The target was a DUF7674 domain-containing protein from Paenibacillus, and the sequence used may represent just one domain of it.

Target sequence: MTHLQEEWEHLMLARLEDRFPVFDHVYELDDDLVYVRYGGFGSFVQAVIHLATHGSEIEDSLHIQIIKSAYTDRRRLEQELRRIFQFVEELFQDSDERTRDILNCCIFEALMGSKTAEKVLFQYVSAEIAAYYKSIHW

The starting design was a helical minibinder of 76 residues: PRFRFRFFYLLKRELAKALDSGVFDDEVFDKIFEKALRFFSPEEQDEIERNRERFRDFFGDNFDGSDEDFERFMEQ

Computed backbone of the complex, before any changes:
């Protein structure tokens, strides 16, 4: 049991590693804590969406300041959104219930409660993921 | 308030992992709490930090608590 859980955690951390250079830079954390790392990724997704929809008027945490400086070009923001939601598609296709839990609690939860963020999600994901997102409750 | 639910879920999952490895005490709680806190805005961090002892008491008394128990907790 612990062996299988540890393998899944390593695979999940490896899956995210080096995938998003700006995220890696902003969240240079010593984290072997898979939910914390993916929670950070959820915050990154929120920030990219917010920049794409509101521009540079986001309140200034250090994390937001670094993200703003990396995405000075609208085209680059749109490319990052496509890469983000391609990664979401990969996580969704994984049949492991723990991976689905990360997707729900770390990424989708970060978007819930914001109509603007949800509109962006629905622009970039497949109809299947959109239907799934609409079907979940908590 | 949505960030409170999000923080709670992250904290709960990581604390469950620590419990499965056989060690769950105030030091482990504080370490995980601080690691999860970093991803929130300064305003959110301040609010979450003000409630650290409430989170500690909730998990200490009711780790297996339902989402309904958490919702009541967060309404305070």
């Amino acid at each position: 049991m612990t062996h299988l859980q540890e393998e899944w955690e390593h695979l999940m951390l490896a899956r995210l590693e080096d995938r998003f250079p700006v995220f890696d830079h902003v969240y240079e954390l010593d984290d072997d804590l898979v939910y914390v790392r993916y929670g950070g990724f959820g915050s990154f997704v929120q920030a990219v969406i917010h920049l794409a929809t509101h521009g540079s008027e986001i309140e200034d945490s250090l994390h937001i300041q670094i993200i703003k400086s990396a995405y000075t070009d609208r085209r680059r923001l749109e490319q990052e959104l496509r890469r983000i939601f391609q990664f979401v598609e990969e996580l969704f296709q994984d049949s492991d219930e723990r991976t689905r839990d990360i997707l729900n609690c770390c990424i989708f939860e970060a978007l819930m409660g914001s109509k603007t963020a949800e509109k962006v999600l629905f622009q970039y994901v497949s109809a299947e993921i959109a239907a799934y997102y609409k079907s979940i409750h908590w | 308030p949505r960030f409170r639910f999000r923080f709670f879920y992250l904290l709960k999952r990581e604390l469950a992992k620590a419990l499965d490895s056989g060690v769950f005490d105030d030091e482990v709680f504080d370490k995980i709490f601080e690691k999860a806190l970093r991803f929130f805005s300064p305003e959110e961090q301040d609010e979450i930090e003000r409630n650290r002892e409430r989170f500690r008491d909730f998990f200490g008394d009711n780790f297996d608590g339902s989402d309904e128990d958490f919702e009541r907790f967060m309404e305070q």

The site on the target was largely helical. At its centre, Leu33, Tyr35, Val36, Gly39 and Gly40 formed a mostly nonpolar surface next to Ser43. Other helices supplied Cys105 and the acidic side chains of Glu9, Asp101 and Glu109. The binder met this site mainly through its first helix, which presented Arg2, Arg6, Tyr9, Leu10, Arg13, Glu14 and Lys17, while its second helix added Lys35 and Phe39.

Nothing was measured in a laboratory: every structure and outcome described here was a computational prediction.

## Round 1: R2E/R6V/L10F/R13S

For binding to the target, R2E/R6V/L10F/R13S was predicted to be strongly detrimental. In the starting binder, Arg2 and Arg13 formed salt bridges with target Glu109 and Asp101, respectively. Binder Arg6 hydrogen-bonded to target Ser43 and the Gly39 backbone, and binder Leu10 lay against target Tyr35 and Gly39.

The variant could not be placed reliably on the target, so its contacts were unknown. Removing arginines and adding a carboxylate opposite an acidic surface was a plausible cause, although no single substitution could be blamed. The starting design was kept.

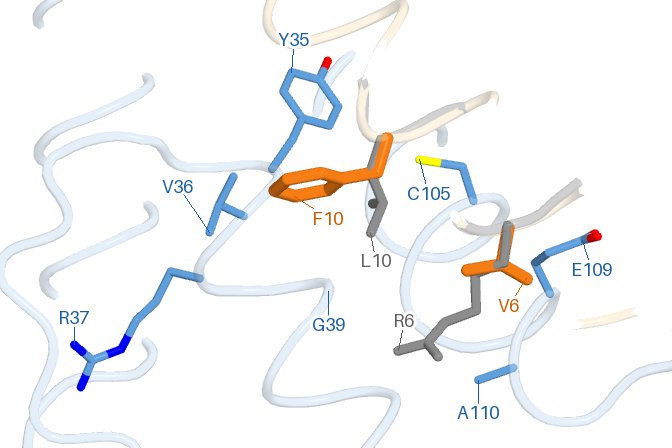
R6V and L10F, with the variant laid onto the earlier pose near target Tyr35, Gly39 and Glu109; old side chains are gray, new ones orange and target residues blue. Each close-up shows one of several predicted models, with close polar atoms joined by dashes; the text goes by what most predictions agree on, which may be fewer bonds.

## Round 2: Y9R

In the Y9R variant, predicted recognition of the target was improved over the starting design. Tyr9, in the binder's first helix, had simply rested against target Glu109. Arginine formed a salt bridge with that glutamate and also reached target Trp138. The gain probably came from giving an acidic neighbour a positive partner long enough to touch an aromatic ring as well. Y9R was carried forward.

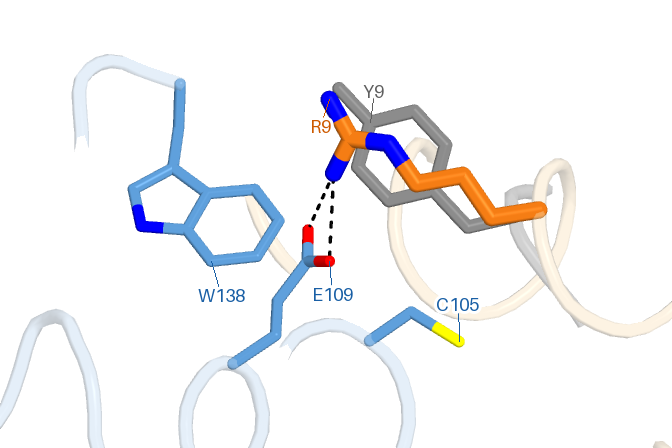
Y9R beside target Cys105, Glu109 and Trp138.

## Round 3: R2M/F39Y

With R2M/F39Y, modelled binding remained about the same as in the best design so far. Methionine at binder position 2 preserved the contact with target Met112 but gave up the salt bridge to Glu109. In the second helix, binder Tyr39 still touched target Tyr27, Val36 and Gly40, and it added contact with Phe23 and a hydrogen bond to Arg37. A loss and a gain may have cancelled, or both may have mattered little. Neither substitution was retained.

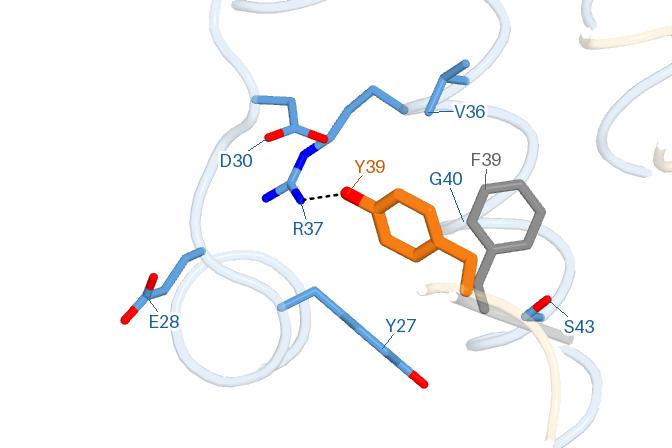
F39Y among target Tyr27, Val36, Arg37, Gly40 and Ser43.

## Round 4: E14G

E14G gave a binder predicted to be far looser than the best design so far. Glu14, in the first helix, had fitted against target Leu33, Tyr35 and Val36 and hydrogen-bonded to the backbone of Val34, Tyr35 and Val36. These residues begin a target helix, where exposed amide groups make good partners for a carboxylate.

With glycine, no dependable binding arrangement emerged. Glycine removes the side chain entirely and also tends to destabilize helices, so lost contacts and a more flexible binder could both have contributed. The substitution was discarded.

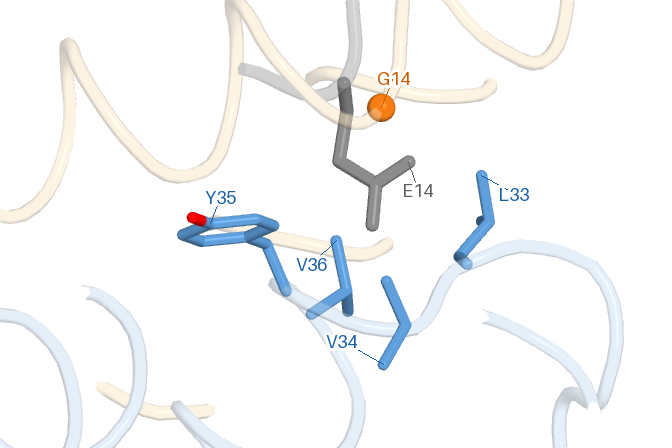
E14G next to target Leu33, Val34, Tyr35 and Val36.

## Round 5: E14D

As far as binding the target went, E14D was computed to be detrimental. Binder Asp14 kept the hydrogen bonds to the backbone of target Tyr35 and Val36, but lost the bond to Val34 and the packing against Val36. Aspartate has the charge of glutamate with one methylene fewer, and it apparently fitted the end of the target helix less well. New contacts elsewhere, including one between binder Ile32 and target Leu33, did not compensate. Glu14 stayed.

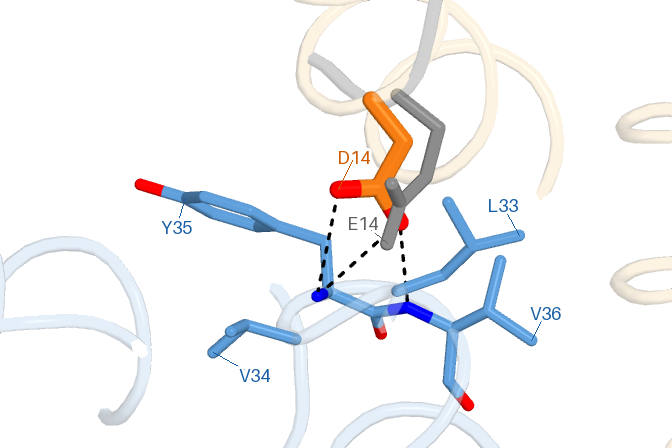
E14D beside the target segment from Leu33 to Val36.

## Round 6: F5M/L10F/S41N/P42L

For target binding, F5M/L10F/S41N/P42L was predicted to be unfavorable. Binder Phe10 lay against target Gly39, Cys105 and Cys106, without the Tyr35 contact that leucine had made. In the third helix, binder Leu42 touched target Asp60 as well as Ser61, while binder Met5 and Asn41 made no lasting contact. The salt bridge from binder Arg2 to target Glu109 also disappeared.

A bulky ring in the middle of the interface may have disturbed the fit, but its effect was not isolated. The whole set was dropped.

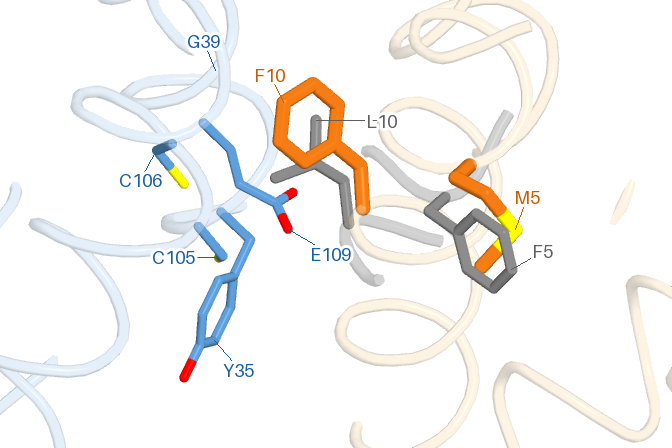
L10F and F5M with target Tyr35, Gly39, Cys105, Cys106 and Glu109.

## Round 7: E14P/F39L

In the E14P/F39L variant, modelled recognition of the target was poorer than in the best design so far. Binder Pro14 touched only target Tyr35 and made none of the glutamate's hydrogen bonds. Binder Leu39 stayed against target Tyr27, Gly39 and Gly40, but lost the contact with Val36. Proline lacks an amide hydrogen and may have distorted the first helix, which would fit the contacts also lost by binder Arg6 and Leu10. The leucine could have contributed too, and neither substitution was kept.

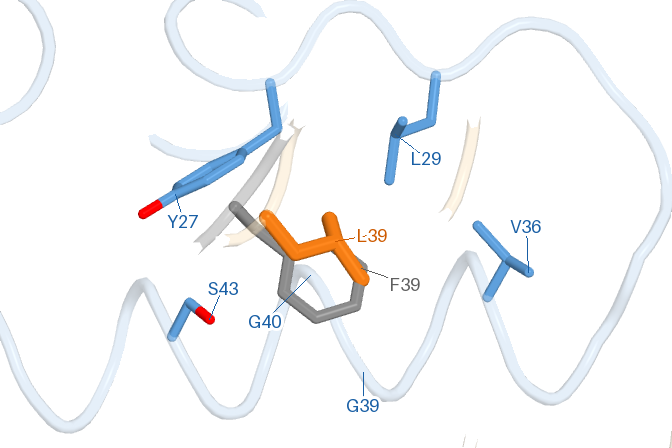
F39L near target Tyr27, Val36, Gly39, Gly40 and Ser43.

## Round 8: E14A/F39I

With E14A/F39I, predicted binding improved relative to the best design so far. Binder Ala14 gave up the glutamate's hydrogen bonds and only grazed target Val36. Binder Ile39 lost the phenylalanine's contact with target Tyr27 but still covered Val36, Gly39 and Gly40, and its backbone remained hydrogen-bonded to target Ser43.

These contacts, mostly losses, did not explain the improvement. Isoleucine may have suited the shallow surface over the glycines, while alanine, unlike glycine or proline, favors a helix. Whatever their separate effects, Glu14 was dispensable in this combination. Both substitutions were carried forward.

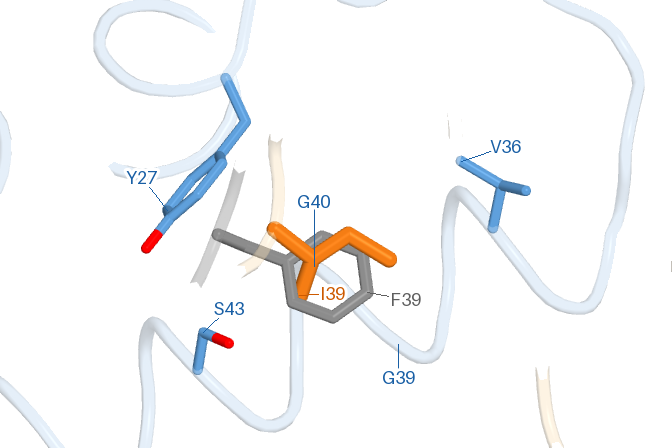
F39I with target Tyr27, Val36, Gly39, Gly40 and Ser43.

## Round 9: L10I/I32F

L10I/I32F produced a binder expected to be tighter than the best design so far. Binder Leu10 had been lying against target Gly39, Cys105 and Cys106, whereas Ile10 settled against Val36. In the second helix, Phe32 made fuller contact with target Leu33 than isoleucine had, and binder Arg9 now touched target Cys105. Better nonpolar packing around target Leu33 and Val36 was a reasonable explanation, though the credit could not be divided. Both substitutions were adopted.

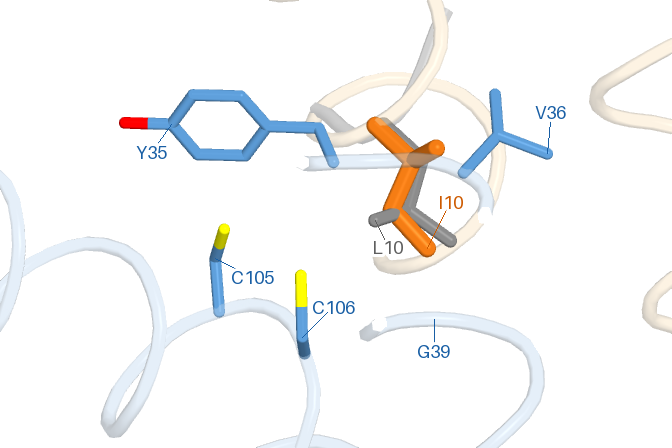
L10I among target Tyr35, Val36, Gly39, Cys105 and Cys106.

## Round 10: I39Y

As far as predicted binding went, I39Y was detrimental. Binder Tyr39 reached target Tyr27 and hydrogen-bonded to Asp31, but no longer covered target Gly39. Tyrosine had roughly matched phenylalanine in round 3, alongside R2M, yet here it fell short of isoleucine. A compact, branched side chain seemed to fit this surface better than a ring. An added hydrogen bond need not help, since its partners must first give up water. Ile39 was retained.

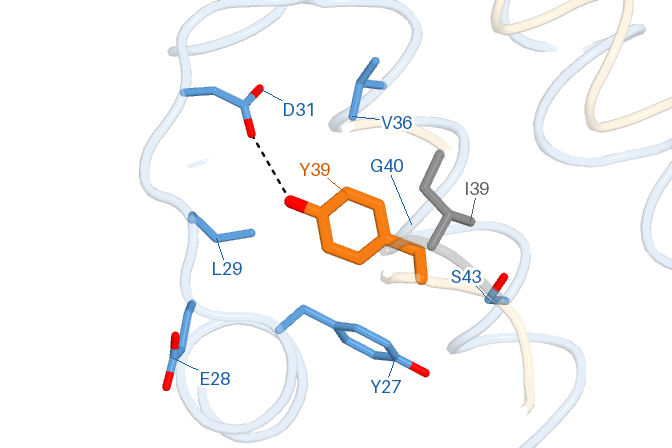
I39Y near target Tyr27, Asp31, Val36, Gly40 and Ser43.

## Round 11: R6F/R13Q/K35W/I39L

For binding to the target, R6F/R13Q/K35W/I39L was computed to be severely detrimental. It removed the side chain of binder Arg6, which had hydrogen-bonded to target Gly39 and Ser43, along with those of binder Arg13 and Lys35, which had formed salt bridges with target Asp101 and Asp31. The resulting complex was too uncertain for new contacts to be assigned. As in round 1, the loss of basic groups was a likely cause, with the individual contributions unresolved. The variant was rejected.

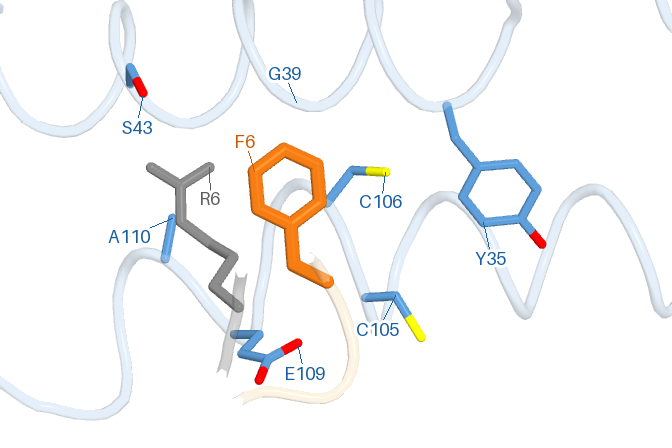
R6F with target Gly39, Ser43, Glu109 and Ala110.

## Round 12: R6L/K17N

In the R6L/K17N variant, predicted recognition was much poorer than in the best design so far. Binder Leu6 still touched target Glu109 and Ala110, but its hydrocarbon side chain could not hydrogen-bond to Gly39 or Ser43. Farther along the first helix, Asn17 replaced the lysine's salt bridge to target Glu9 with hydrogen bonds to Gln5 and Glu9. Binder Arg9 also lost contact with target Cys105 and Trp138. Neutral side chains appeared to be poor replacements at one or both positions, so Arg6 and Lys17 remained.

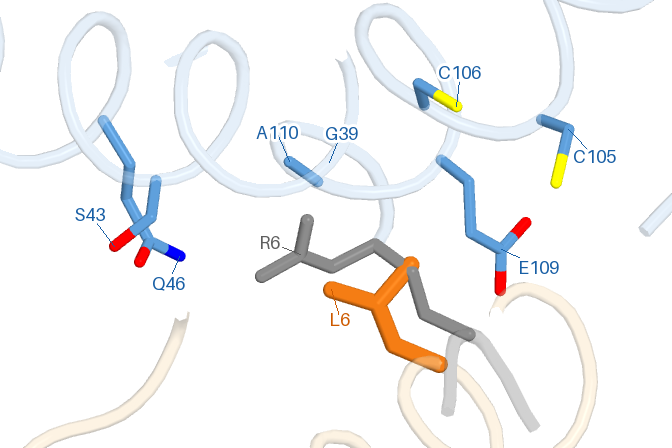
R6L beside target Gly39, Ser43, Gln46, Glu109 and Ala110.

## Round 13: I10S

With I10S, modelled binding deteriorated sharply relative to the best design so far. Binder Ser10 touched target Tyr35 and hydrogen-bonded to its backbone, but the packing against Val36 was lost, as was the salt bridge from binder Arg2 to target Glu109. Because this substitution stood alone, the effect could be traced to position 10. A small polar residue probably left the nonpolar centre of the interface underfilled. Ile10 was kept.

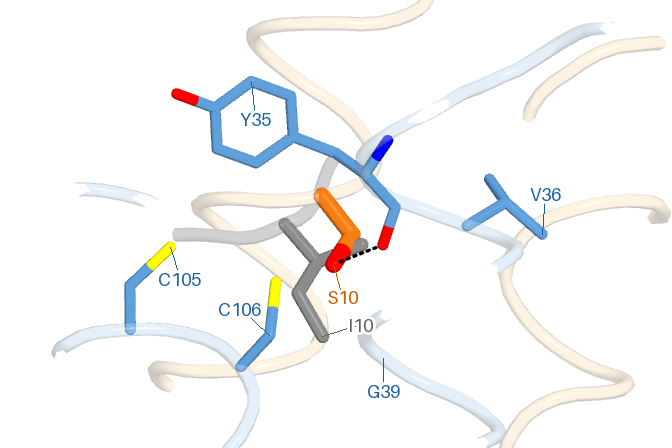
I10S near target Tyr35, Val36 and Gly39.

## Round 14: R2Y/R13Y

R2Y/R13Y yielded a binder predicted to be much looser than the best design so far. Binder Tyr2 rested on target Met112 and Gly113, and binder Tyr13 touched only target Tyr35. The arginines' salt bridges to target Glu109 and Asp101 were gone. Since replacing Arg2 had been tolerated in round 3, Arg13 seemed the more costly loss, although that earlier variant differed in both residue and background. Neither tyrosine was retained.

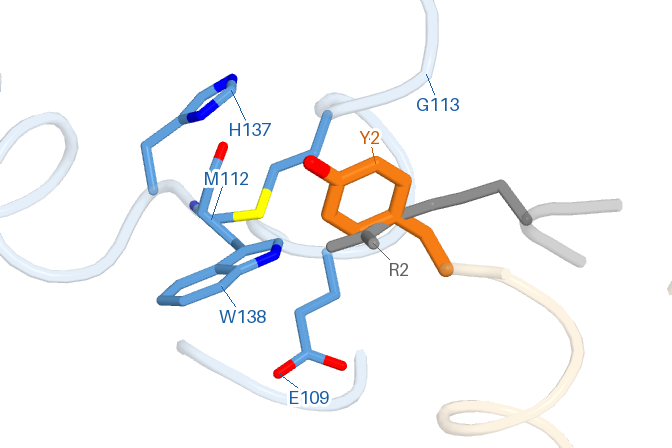
R2Y with target Glu109, Met112, Gly113 and Trp138.

## Round 15: F5N/F32R

As far as binding the target went, F5N/F32R was predicted to be roughly neutral. Binder Asn5, like the phenylalanine before it, only brushed target Glu109. Binder Arg32 maintained the contact with target Leu33, perhaps through the aliphatic part of its side chain. Tolerance of such different chemistry suggested that both positions were peripheral, and hinted that L10I had mattered more than I32F in round 9. The best design so far was unchanged.

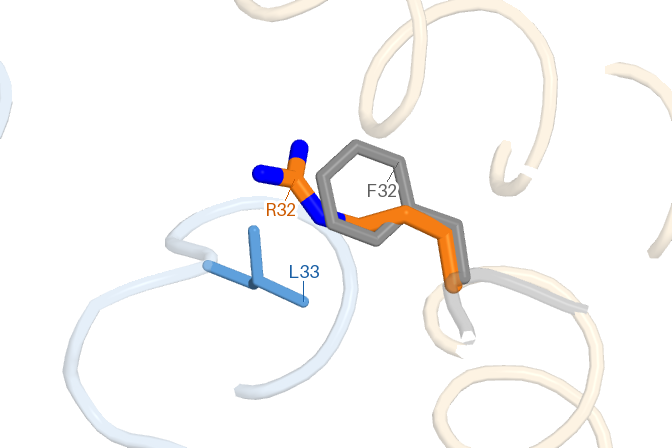
F32R beside target Leu33.

## Round 16: R13Y/A36K

For modelled binding to the target, R13Y/A36K was highly detrimental. Binder Tyr13 again kept contact with target Tyr35 while losing Asp101 and Cys105. In the second helix, where Ala36 had scarcely reached target Val36, lysine pressed against it and formed a salt bridge with target Asp31. The binder shifted on the site, and its Arg2 and Arg9 lost their salt bridges to target Glu109.

The recurrence of R13Y in a large decline strengthened the case for arginine, though crowding by Lys36 might also have moved the binder. Both substitutions were discarded.

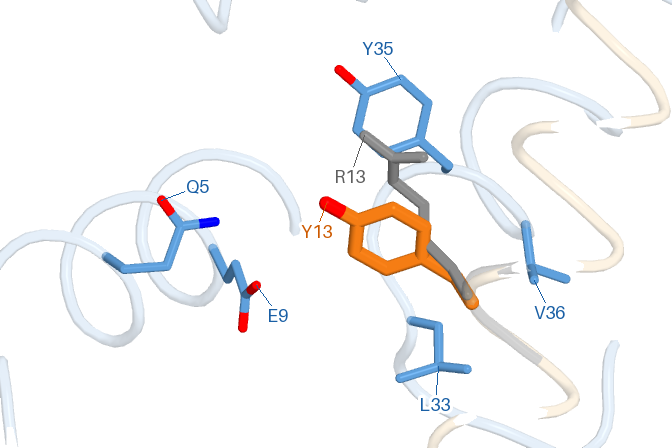
R13Y, with the old binder laid onto the new pose, near target Glu9, Leu33, Tyr35 and Val36.

## Round 17: A14E/S21R/F32I/M74A

In the A14E/S21R/F32I/M74A variant, predicted recognition was improved over the best design so far. Restoring binder Glu14 recovered the hydrogen bonds to the backbone of target Val34, Tyr35 and Val36. At position 21 of the first helix, where serine had made no stable contact, arginine joined binder Lys17 in pairing with target Glu9. Binder Ile32 only skimmed target Leu33, and position 74, in the fourth helix, had no consistent contact before or after.

The new polar interactions offered the likeliest explanation, though neither A14E nor S21R was tested alone. The gain came despite the loss of the salt bridge between binder Arg2 and target Glu109. All four substitutions were kept.

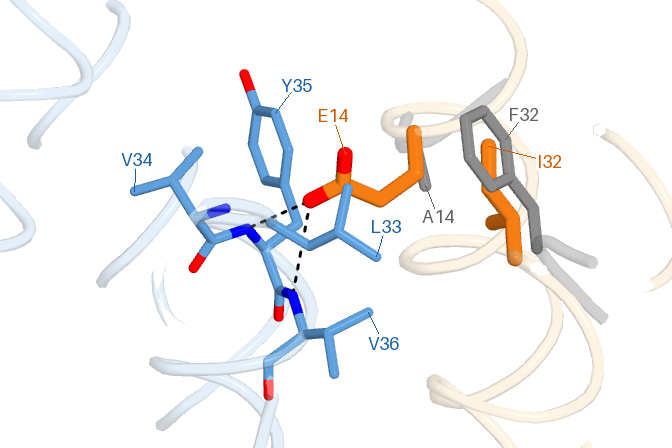
A14E and F32I with target Leu33, Val34, Tyr35 and Val36.

## The resulting design

The best design overall came from round 17: PRFRFRFFRILKRELAKALDRGVFDDEVFDKIFEKALRIFSPEEQDEIERNRERFRDFFGDNFDGSDEDFERFAEQ

It differed from the start by Y9R/L10I/S21R/F39I/M74A, since positions 14 and 32 had returned to their original residues. Its predicted binding was far better than that of the starting design, and its interface was modelled with confidence, although binder Glu43 lay close to the like charge of target Glu59.

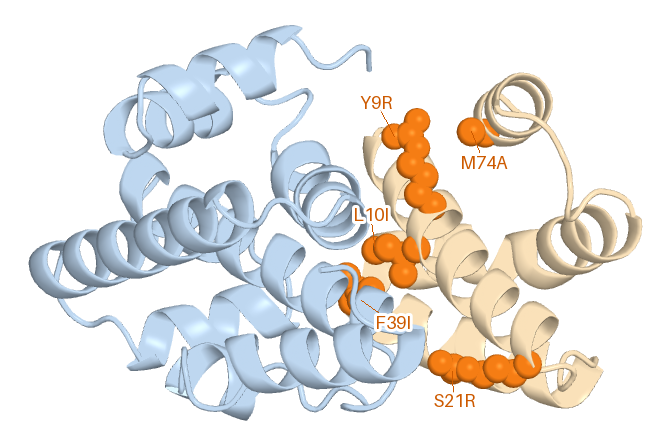
The whole final complex, with the target in pale blue, the binder in pale orange and side chains that differ from the start as orange spheres.

## What the target favored

The predictions favored a binder helix with basic side chains facing the target's acids: Arg9 opposite target Glu109, Arg13 opposite Asp101, and Lys17 and Arg21 opposite Glu9. Binder Arg6 added hydrogen bonds to target Gly39 and Ser43. Only Arg9 was shown to help on its own, but every variant lacking Arg6 or Arg13 fared much worse.

At the centre, the predictions favored isoleucine at binder positions 10 and 39, covering target Val36 and its neighbours. Glutamate at binder position 14 suited the exposed backbone at the start of the target helix, although alanine was acceptable alongside Ile39. Binder positions 5 and 32, and perhaps 2, were more permissive.

The changes to avoid were removal of the central arginines, serine at position 10, tyrosine in place of Ile39, and glycine, aspartate or probably proline at position 14. New hydrogen bonds did not rescue predicted binding in variants that gave up the central nonpolar fit.